Student: The target is an Imm50 family immunity protein from Sphingobacterium, possibly a single domain of it: MLLLNIENRDIIKGIYKEKEPRLEDLTLREVSIITGLDVRLIVKFDTRDLPESLPIKWRVRNVNCVQFVVECVDVKLKIVDIIDECQHIKLEIHKEIDSKTVVFRDVFEKVVLALEVKWIYVRSIVGYTDSYEL

The starting design is a 90-residue minibinder: NVREQYDAFEEIVDLIDKLRDGDIDEEELLEAIREIAKDDEDANAAKDRIKYLLKKMRDRPALRREVIRRAFEFVRQEIELLDFILEFQQ

Predicted starting complex, target first:
Amino acid sequence: MLLLNIENRDIIKGIYKEKEPRLEDLTLREVSIITGLDVRLIVKFDTRDLPESLPIKWRVRNVNCVQFVVECVDVKLKIVDIIDECQHIKLEIHKEIDSKTVVFRDVFEKVVLALEVKWIYVRSIVGYTDSYEL
Amino acid sequence: NVREQYDAFEEIVDLIDKLRDGDIDEEELLEAIREIAKDDEDANAAKDRIKYLLKKMRDRPALRREVIRRAFEFVRQEIELLDFILEFQQ
């Protein structure tokens, strides 16, 4: 569950309040690998799972999708098998002793991205309006 | 409490400025952050991330500029998100 595994939990609580965003039907939009002091991974994914109370700015725009930008810190890449469309992706996060295992699976339970990370931070939560089906 | 977190992270930016300028060392920085964070879970997590970054320049002093830049980037991103939440709740 995202709230149990991220470091800046109040960000999600501030938007979703008592609700947790579901991680079982996402669209994976972008994966960026950043090297340097350590390996970091920036992951962008969309959900149609909205907060129960939308702010006025989102309501007037008819926001129907939320994009998360998540930063994984101190990453060890295990599997990268992203071949085609990454719709209907399930994100699983499992806490280990000193790290977390992050797994993205498609509808056939095939792992498209798997990594071991030390910390997970939410960097952005943006509401937008998608006029196409999701 | 979101406002209190925002204020805490703004203080942490000021402390990182002092570290960059040489006015305090890394032990002084971490101690000051600890006092600001108290029992706030997000602030204590931020302290741990900053400690991790500072360890890298302790091992390799040539990385000082990059470590300080990364620490600023991290804390400013937290402030931007908290500011967004404060606006979101209005």
């Amino acid at each position: 569950m995202l709230l149990l595994n991220i470091e800046n939990r109040d960000i999600i609580k501030g938007i979703y309040k008592e609700k947790e965003p579901r991680l079982e039907d996402l669209t994976l939009r972008e994966v960026s690998i950043i090297t340097g002091l350590d390996v970091r991974l920036i992951v962008k994914f969309d959900t149609r799972d909205l907060p129960e109370s939308l702010p006025i700015k989102w309501r007037v725009r008819n926001v129907n999708c939320v994009q998360f930008v998540v930063e994984c810190v101190d990453v060890k890449l295990k599997i990268v098998d992203i071949i085609d469309e990454c719709q209907h992706i399930k994100l699983e996060i499992h806490k280990e002793i000193d790290s977390k295992t992050v797994v993205f699976r498609d509808v056939f339970e095939k792992v498209v991205l798997a990594l071991e990370v030390k910390w997970i931070y939410v960097r952005s939560i943006v509401g937008y309006t998608d006029s196409y089906e999701l | 409490n979101v406002r209190e977190q925002y204020d805490a992270f703004e203080e942490i930016v000021d402390l990182i400025d002092k570290l960059r300028d040489g006015d305090i060392d890394e032990e002084e920085l971490l101690e000051a952050i600890r006092e600001i964070a108290k029992d706030d879970e997000d602030a204590n997590a931020a302290k741990d991330r900053i400690k991790y970054l500072l360890k890298k320049m302790r091992d390799r002093p040539a990385l000082r500029r990059e470590v300080i830049r990364r620490a600023f980037e991290f804390v400013r991103q937290e402030i931007e998100l908290l500011d967004f939440i404060l606006e979101f709740q209005q």

Where do they meet?

Tutor: Mainly along binder helices 3 and 4. They cover the target's helical residues Ile11, Ile15 and Trp58, a strand surface bearing Trp119, Tyr121 and Arg123, and loop residues including Asn8 and Leu37. Nothing here is measured in a lab: the structures are predicted, and each effect is judged by the prediction model's interface score. Every mutant of the binder is compared with the parent sequence, the best design so far.

Student: What does p.Gln89Asn do? Gln89, at the end of helix 4, only grazes target Gly14 and Lys17.

Tutor: It ranks far better and is carried forward. Asn89 hydrogen bonds to Lys17 and the Gly14 backbone. The shorter side chain probably holds its amide at a more suitable distance from both.

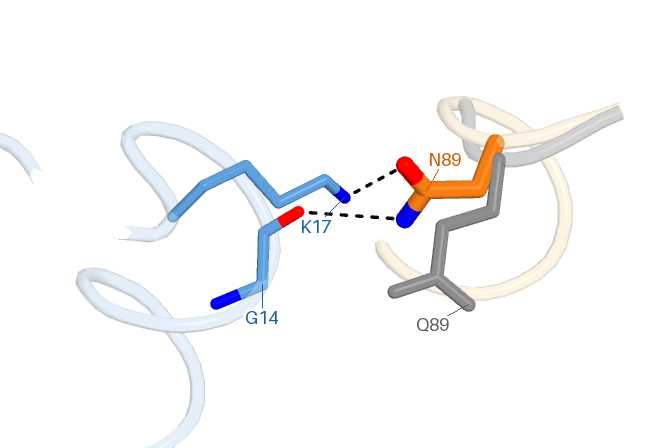
The p.Gln89Asn site near Gly14 and Lys17, with the old side chain gray, the new one orange and target residues blue. Each close-up shows one of several predicted models, with close polar atoms joined by dashes; the text goes by what most predictions agree on, which may be fewer bonds.

Student: And p.Glu78Asp with p.Phe88Asp? In helix 4, Glu78 hydrogen bonds to target Asn8, lies against Tyr121 and forms a salt bridge with Arg123. Phe88 rests on target Ile15, Pro55 and Trp58.

Tutor: This mutant is far inferior by the score, with no reliable binding pose. Asp78 may fall short of its partners, and Asp88 brings charge to a nonpolar patch. Either could be responsible.

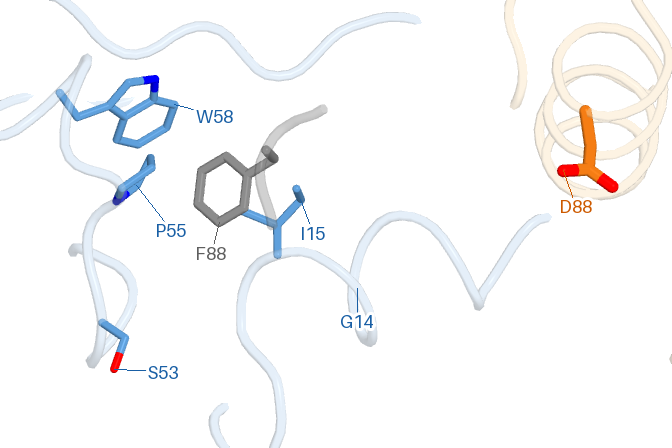
The p.Phe88Asp replacement, laid onto the parent's pose, near target Ile15, Pro55 and Trp58.

Student: What about p.Arg49Tyr with p.Phe88Met? Arg49, in helix 3, pairs with target Glu71 and touches Val73, Trp119 and Tyr121, close to the positive Arg40 and Arg123. Phe88 covers that nonpolar patch.

Tutor: The pair ranks better, and both enter the parent sequence. Tyr49 sits on Val73 and Trp119, while Met88 keeps the patch and adds target Lys57. A neutral ring may suit this surface by packing without charge repulsion, though the credit cannot be divided.

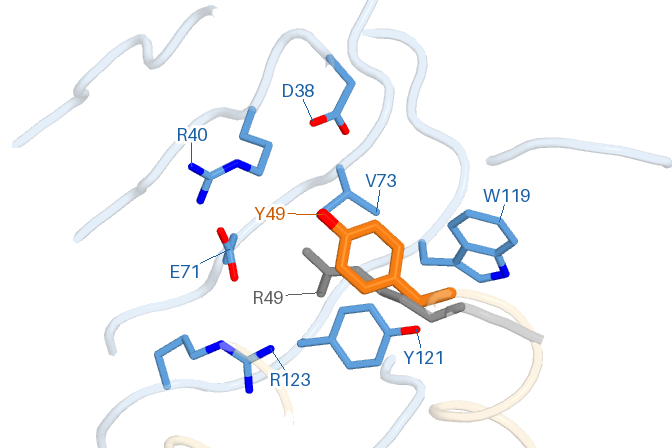
The p.Arg49Tyr site with target Arg40, Glu71, Val73, Trp119, Tyr121 and Arg123.

Student: How do p.Lys56Asn and p.Glu78Gln fare? Lys56, in helix 3, touches target Leu37 and hydrogen bonds to its backbone. Glu78 links Asn8 and Arg123.

Tutor: They are computed to be strongly unfavorable. Asn56 hardly reaches Leu37, and Gln78 keeps the Asn8 bond but loses the salt bridge. Both losses could matter.

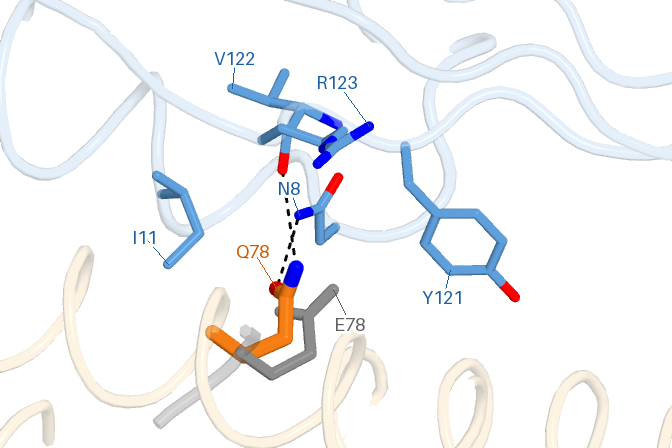
The p.Glu78Gln site with target Asn8, Tyr121 and Arg123.

Student: Suppose p.Glu78Asp comes with p.Glu87Gln. Both old glutamates form salt bridges from helix 4, to target Arg123 and Lys57 respectively.

Tutor: That ranks far worse, and the model finds no convincing placement. Shortening one acid and neutralizing the other plausibly disrupts both bridges.

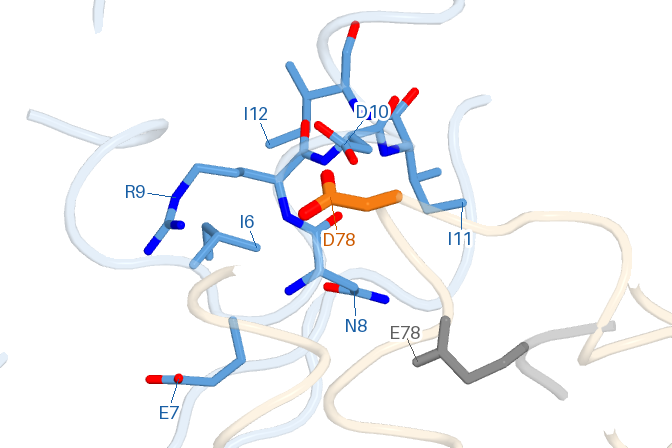
The p.Glu78Asp replacement, laid onto the parent's pose, near target Glu7, Asn8 and Ile11.

Student: What of p.Asp42Glu, p.Tyr49Arg, p.Gln77Ile and p.Met88Phe together? Asp42, in helix 3, touches target Asn8 and Asp10, bonding to the latter's backbone despite their like charges. Tyr49 lies on Val73 and Trp119, Gln77 hydrogen bonds to Arg123, and Met88 covers the Trp58 patch.

Tutor: By the score, the combination is inferior. Glu42 stays near the negative Asp10, Arg49 gives up Val73, Ile77 packs against Tyr121 and Arg123 without a hydrogen bond, and Phe88 still covers the patch. Restoring charge at 49 may cost something, but it is not isolated.

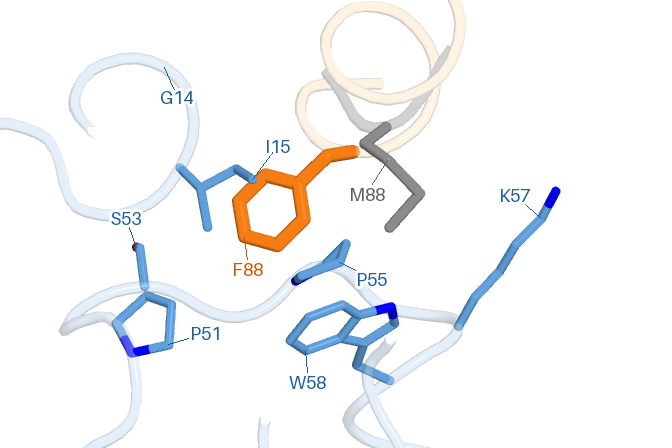
The p.Met88Phe site with target Ile15, Pro55, Lys57 and Trp58.

Student: And p.Tyr49Met with p.Leu53Phe, both in helix 3? Tyr49 has its Val73 and Trp119 contacts, while Leu53 just brushes target Leu37.

Tutor: The mutant ranks worse. Met49 keeps both contacts and adds Tyr121, and Phe53 skims target Asp38. Nearby, binder Tyr52 loses its bond to target Asp74, and binder Leu63 leaves Leu37. The replacements may unsettle their neighbors, but the cause is unclear.

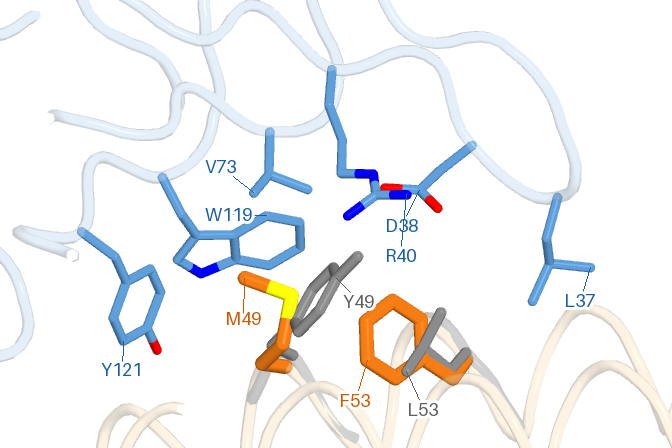
The p.Tyr49Met and p.Leu53Phe sites with target Leu37, Asp38, Val73, Trp119 and Tyr121.

Student: What happens with p.Leu82Phe? Leu82, in helix 4, leans on target Ile11.

Tutor: The ranking is essentially unchanged, so leucine stays. Phe82 also touches only Ile11, suggesting that the ring finds nothing extra to cover.

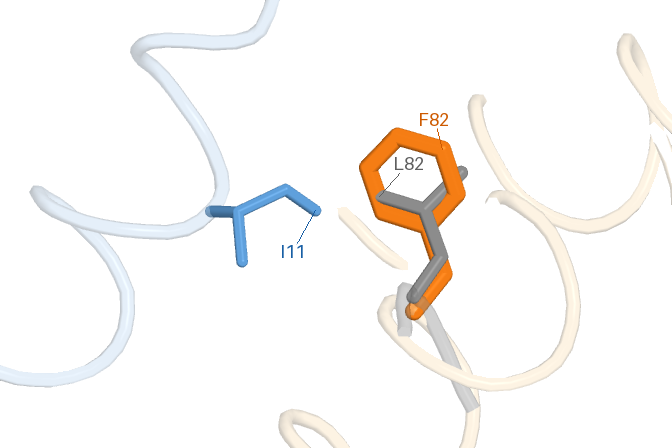
The p.Leu82Phe site beside target Ile11.

Student: Take p.Gln5Glu, p.Leu53Asp, p.Phe74Trp and p.Glu78Pro. Gln5, in helix 1, hydrogen bonds to target Asp10, and Leu53 brushes Leu37. Phe74, in helix 4, lies on Tyr121 and Arg123, and Glu78 links Asn8 and Arg123.

Tutor: The set is computed to be highly unfavorable, leaving no trustworthy pose. Proline removes the acid and may distort helix 4, while Glu5 could repel Asp10. The effects of Asp53 and the bulkier Trp74 cannot be separated from these.

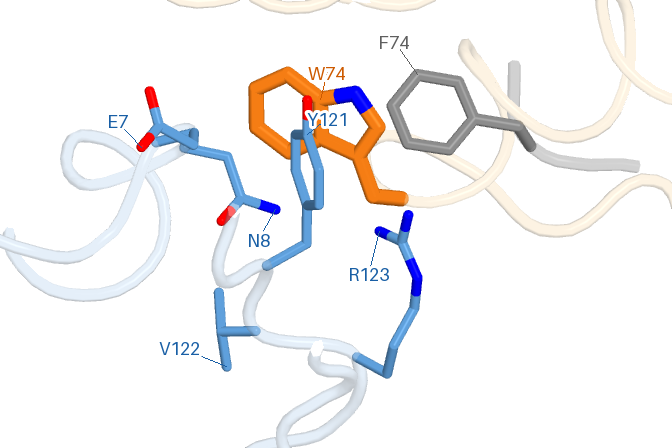
The p.Phe74Trp replacement, laid onto the parent's pose, near target Tyr121 and Arg123.

Student: How about p.Glu41Ser with p.Glu78Asp? Glu41, in helix 3, pairs with target Arg9, as Glu78 does with Arg123.

Tutor: It ranks far worse, again without a dependable pose. Ser41 cannot form a salt bridge. Still, Asp78 is common to several such results, which suggests that reach matters there.

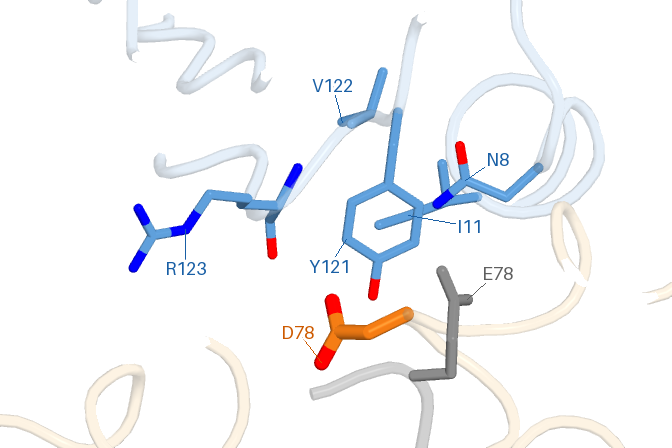
The p.Glu78Asp site with target Asn8, Tyr121 and Arg123.

Student: And p.Glu87Pro? Glu87 has that salt bridge to target Lys57.

Tutor: This one is inferior by the score. Pro87 makes no lasting target contact, binder Ile85 loses Gly14, and binder Met88 loses Lys57. Besides removing the charge, proline probably disturbs the end of the helix.

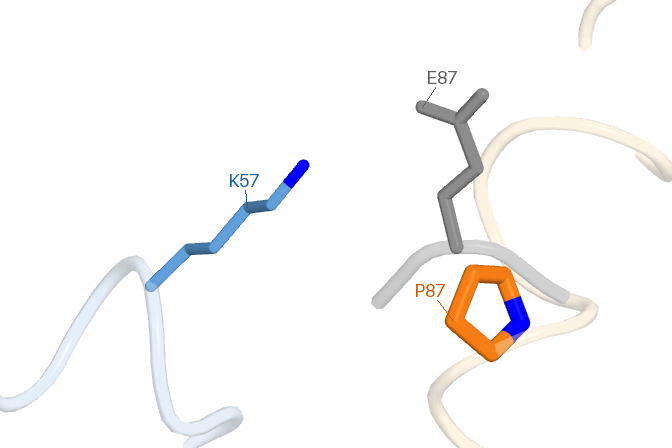
The p.Glu87Pro site beside target Lys57.

Student: What comes of p.Asp42Gln, p.Leu82Arg, p.Phe84Met and p.Met88Phe? Asp42 sits against target Asn8 and Asp10, and Leu82 against Ile11. Phe84, in helix 4, touches Ile15 and Ile125, and Met88 covers the Trp58 patch.

Tutor: Together they are superior by the score, and all pass into the parent sequence. Gln42 keeps both neighbors, shedding the like charge along with the backbone bond. Arg82 still touches Ile11, Met84 makes only light contact, and Phe88 rests on Ile15, Pro55 and Trp58. Less repulsion from Asp10 is a plausible reason, though no single replacement can claim the gain.

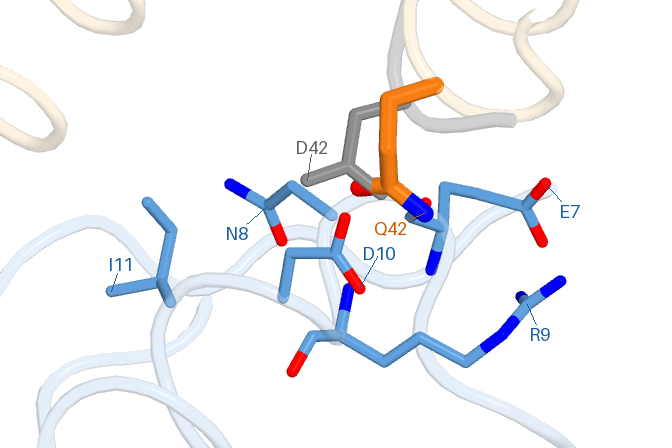
The p.Asp42Gln site with target Asn8, Arg9 and Asp10.

Student: Consider p.Tyr52Ile, p.Glu66Tyr, p.Leu81Asp and p.Ile85Val. Tyr52, in helix 3, hydrogen bonds to target Asp38 and touches Val73, Asp74, Lys118 and Trp119. In helix 4, Glu66 meets Leu37, Leu81 meets Ile11 and Arg123, and Ile85 meets Ile11, Gly14 and Ile15.

Tutor: That mutant ranks far worse and has no credible pose. It removes a broad ring, places a charge against Ile11 and trims a nonpolar contact. Any of these could contribute, as could Tyr66.

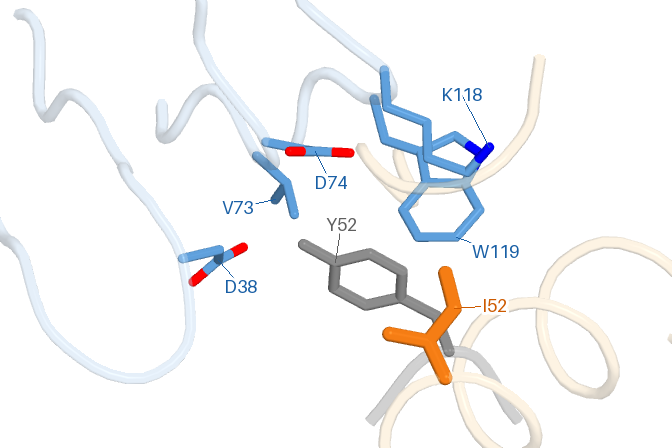
The p.Tyr52Ile replacement, laid onto the parent's pose, near target Asp38, Asp74, Lys118 and Trp119.

Student: What about p.Ala32Lys with p.Gln77Ile? Ala32, in helix 2, has no consistent target contact. Gln77, in helix 4, bonds to and lies against Arg123.

Tutor: They are computed to be roughly neutral, and neither is kept. Lys32 stays out of the interface, Ile77 still touches Arg123, and binder Glu73 gains a salt bridge to that arginine. The hydrogen bond from 77 seems dispensable, perhaps because the bridge compensates.

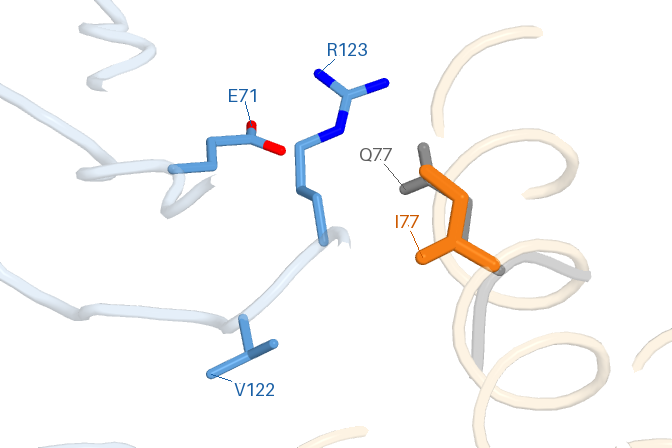
The p.Gln77Ile site with target Glu71, Val122 and Arg123.

Student: And p.Gln5Arg with p.Ile85Val? Gln5 bonds to target Asp10, while Ile85 spans Ile11, Gly14 and Ile15.

Tutor: The result is computed to be unfavorable. Arg5 gains a salt bridge with Asp10, but Val85 no longer reaches Ile15. Lost nonpolar packing may outweigh the new charge pair, although Arg5 could carry its own cost.

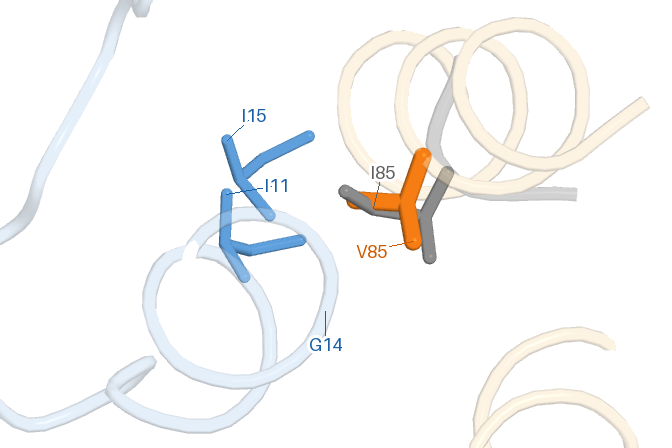
The p.Ile85Val site with target Ile11, Gly14 and Ile15.

Student: What does p.Tyr52Phe do? Tyr52 bonds to target Asp38 and packs broadly around Lys118 and Trp119.

Tutor: It ranks about level, so tyrosine remains. Phe52 loses the hydrogen bond and Val73 but still touches Asp38, Asp74, Lys118 and Trp119. The ring apparently matters more than the hydroxyl.

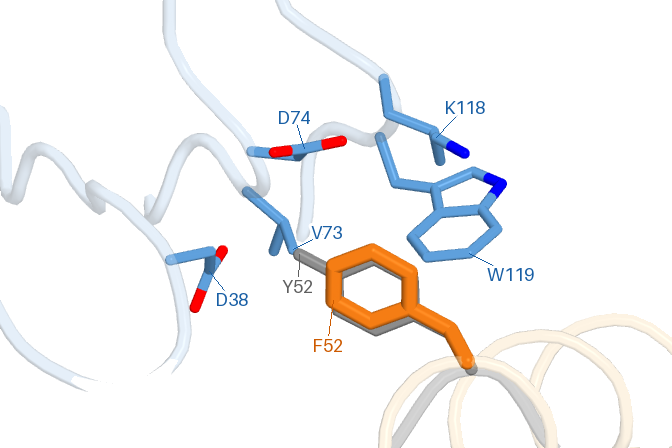
The p.Tyr52Phe site with target Asp38, Val73, Asp74, Lys118 and Trp119.

Student: And p.Glu78Gln alone? Glu78 bonds to target Asn8, touches Tyr121 and pairs with Arg123.

Tutor: It is far inferior by the score. Gln78 hydrogen bonds to Asn8 and the target's Val122 backbone, but the salt bridge and Tyr121 contact disappear. Since glutamine is nearly the same size, the charge is probably decisive. This replacement could also explain the drop seen alongside p.Lys56Asn.

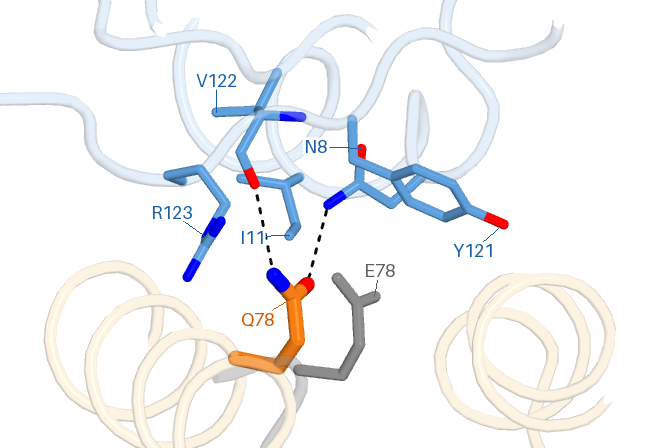
The p.Glu78Gln site with target Asn8, Tyr121, Val122 and Arg123.

Student: Which design is best overall?

Tutor: The one carrying p.Asp42Gln, p.Arg49Tyr, p.Leu82Arg, p.Phe84Met and p.Gln89Asn, with phenylalanine restored at 88. It ranks far better than the start and has a confidently predicted interface: NVREQYDAFEEIVDLIDKLRDGDIDEEELLEAIREIAKDDEQANAAKDYIKYLLKKMRDRPALRREVIRRAFEFVRQEIELRDMILEFNQ

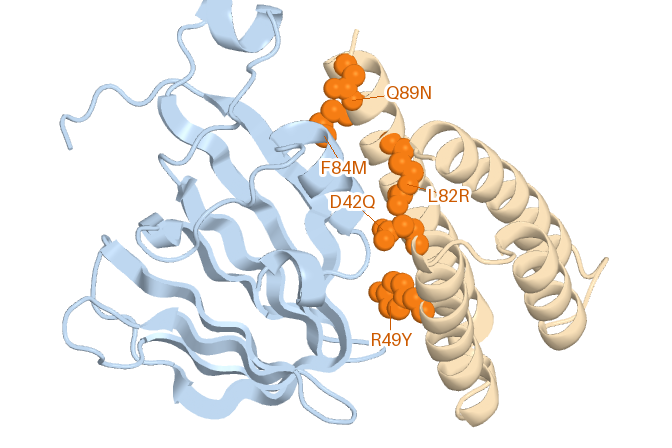
The whole final complex, with the target pale blue, the binder pale orange and side chains that differ from the start as orange spheres.

Student: So what does this target want from a binder?

Tutor: The predictions favor glutamate at binder position 78, reaching target Asn8 and Arg123, and asparagine at 89, beside Lys17. These have the clearest support. They also favor nonpolar cover for the target's Ile11, Ile15 and Trp58, supplied by Leu81, Ile85 and either phenylalanine or methionine at 88. Near target Trp119, either tyrosine or phenylalanine serves at 52. Tyrosine at 49 and neutral glutamine at 42 look helpful, though only as parts of combinations. Positions 77 and 82 appear tolerant.

The predictions argue against neutralizing Glu78 or putting proline at 87. With less certainty, they also argue against shortening Glu78 or Ile85, and against placing acids on the nonpolar patch.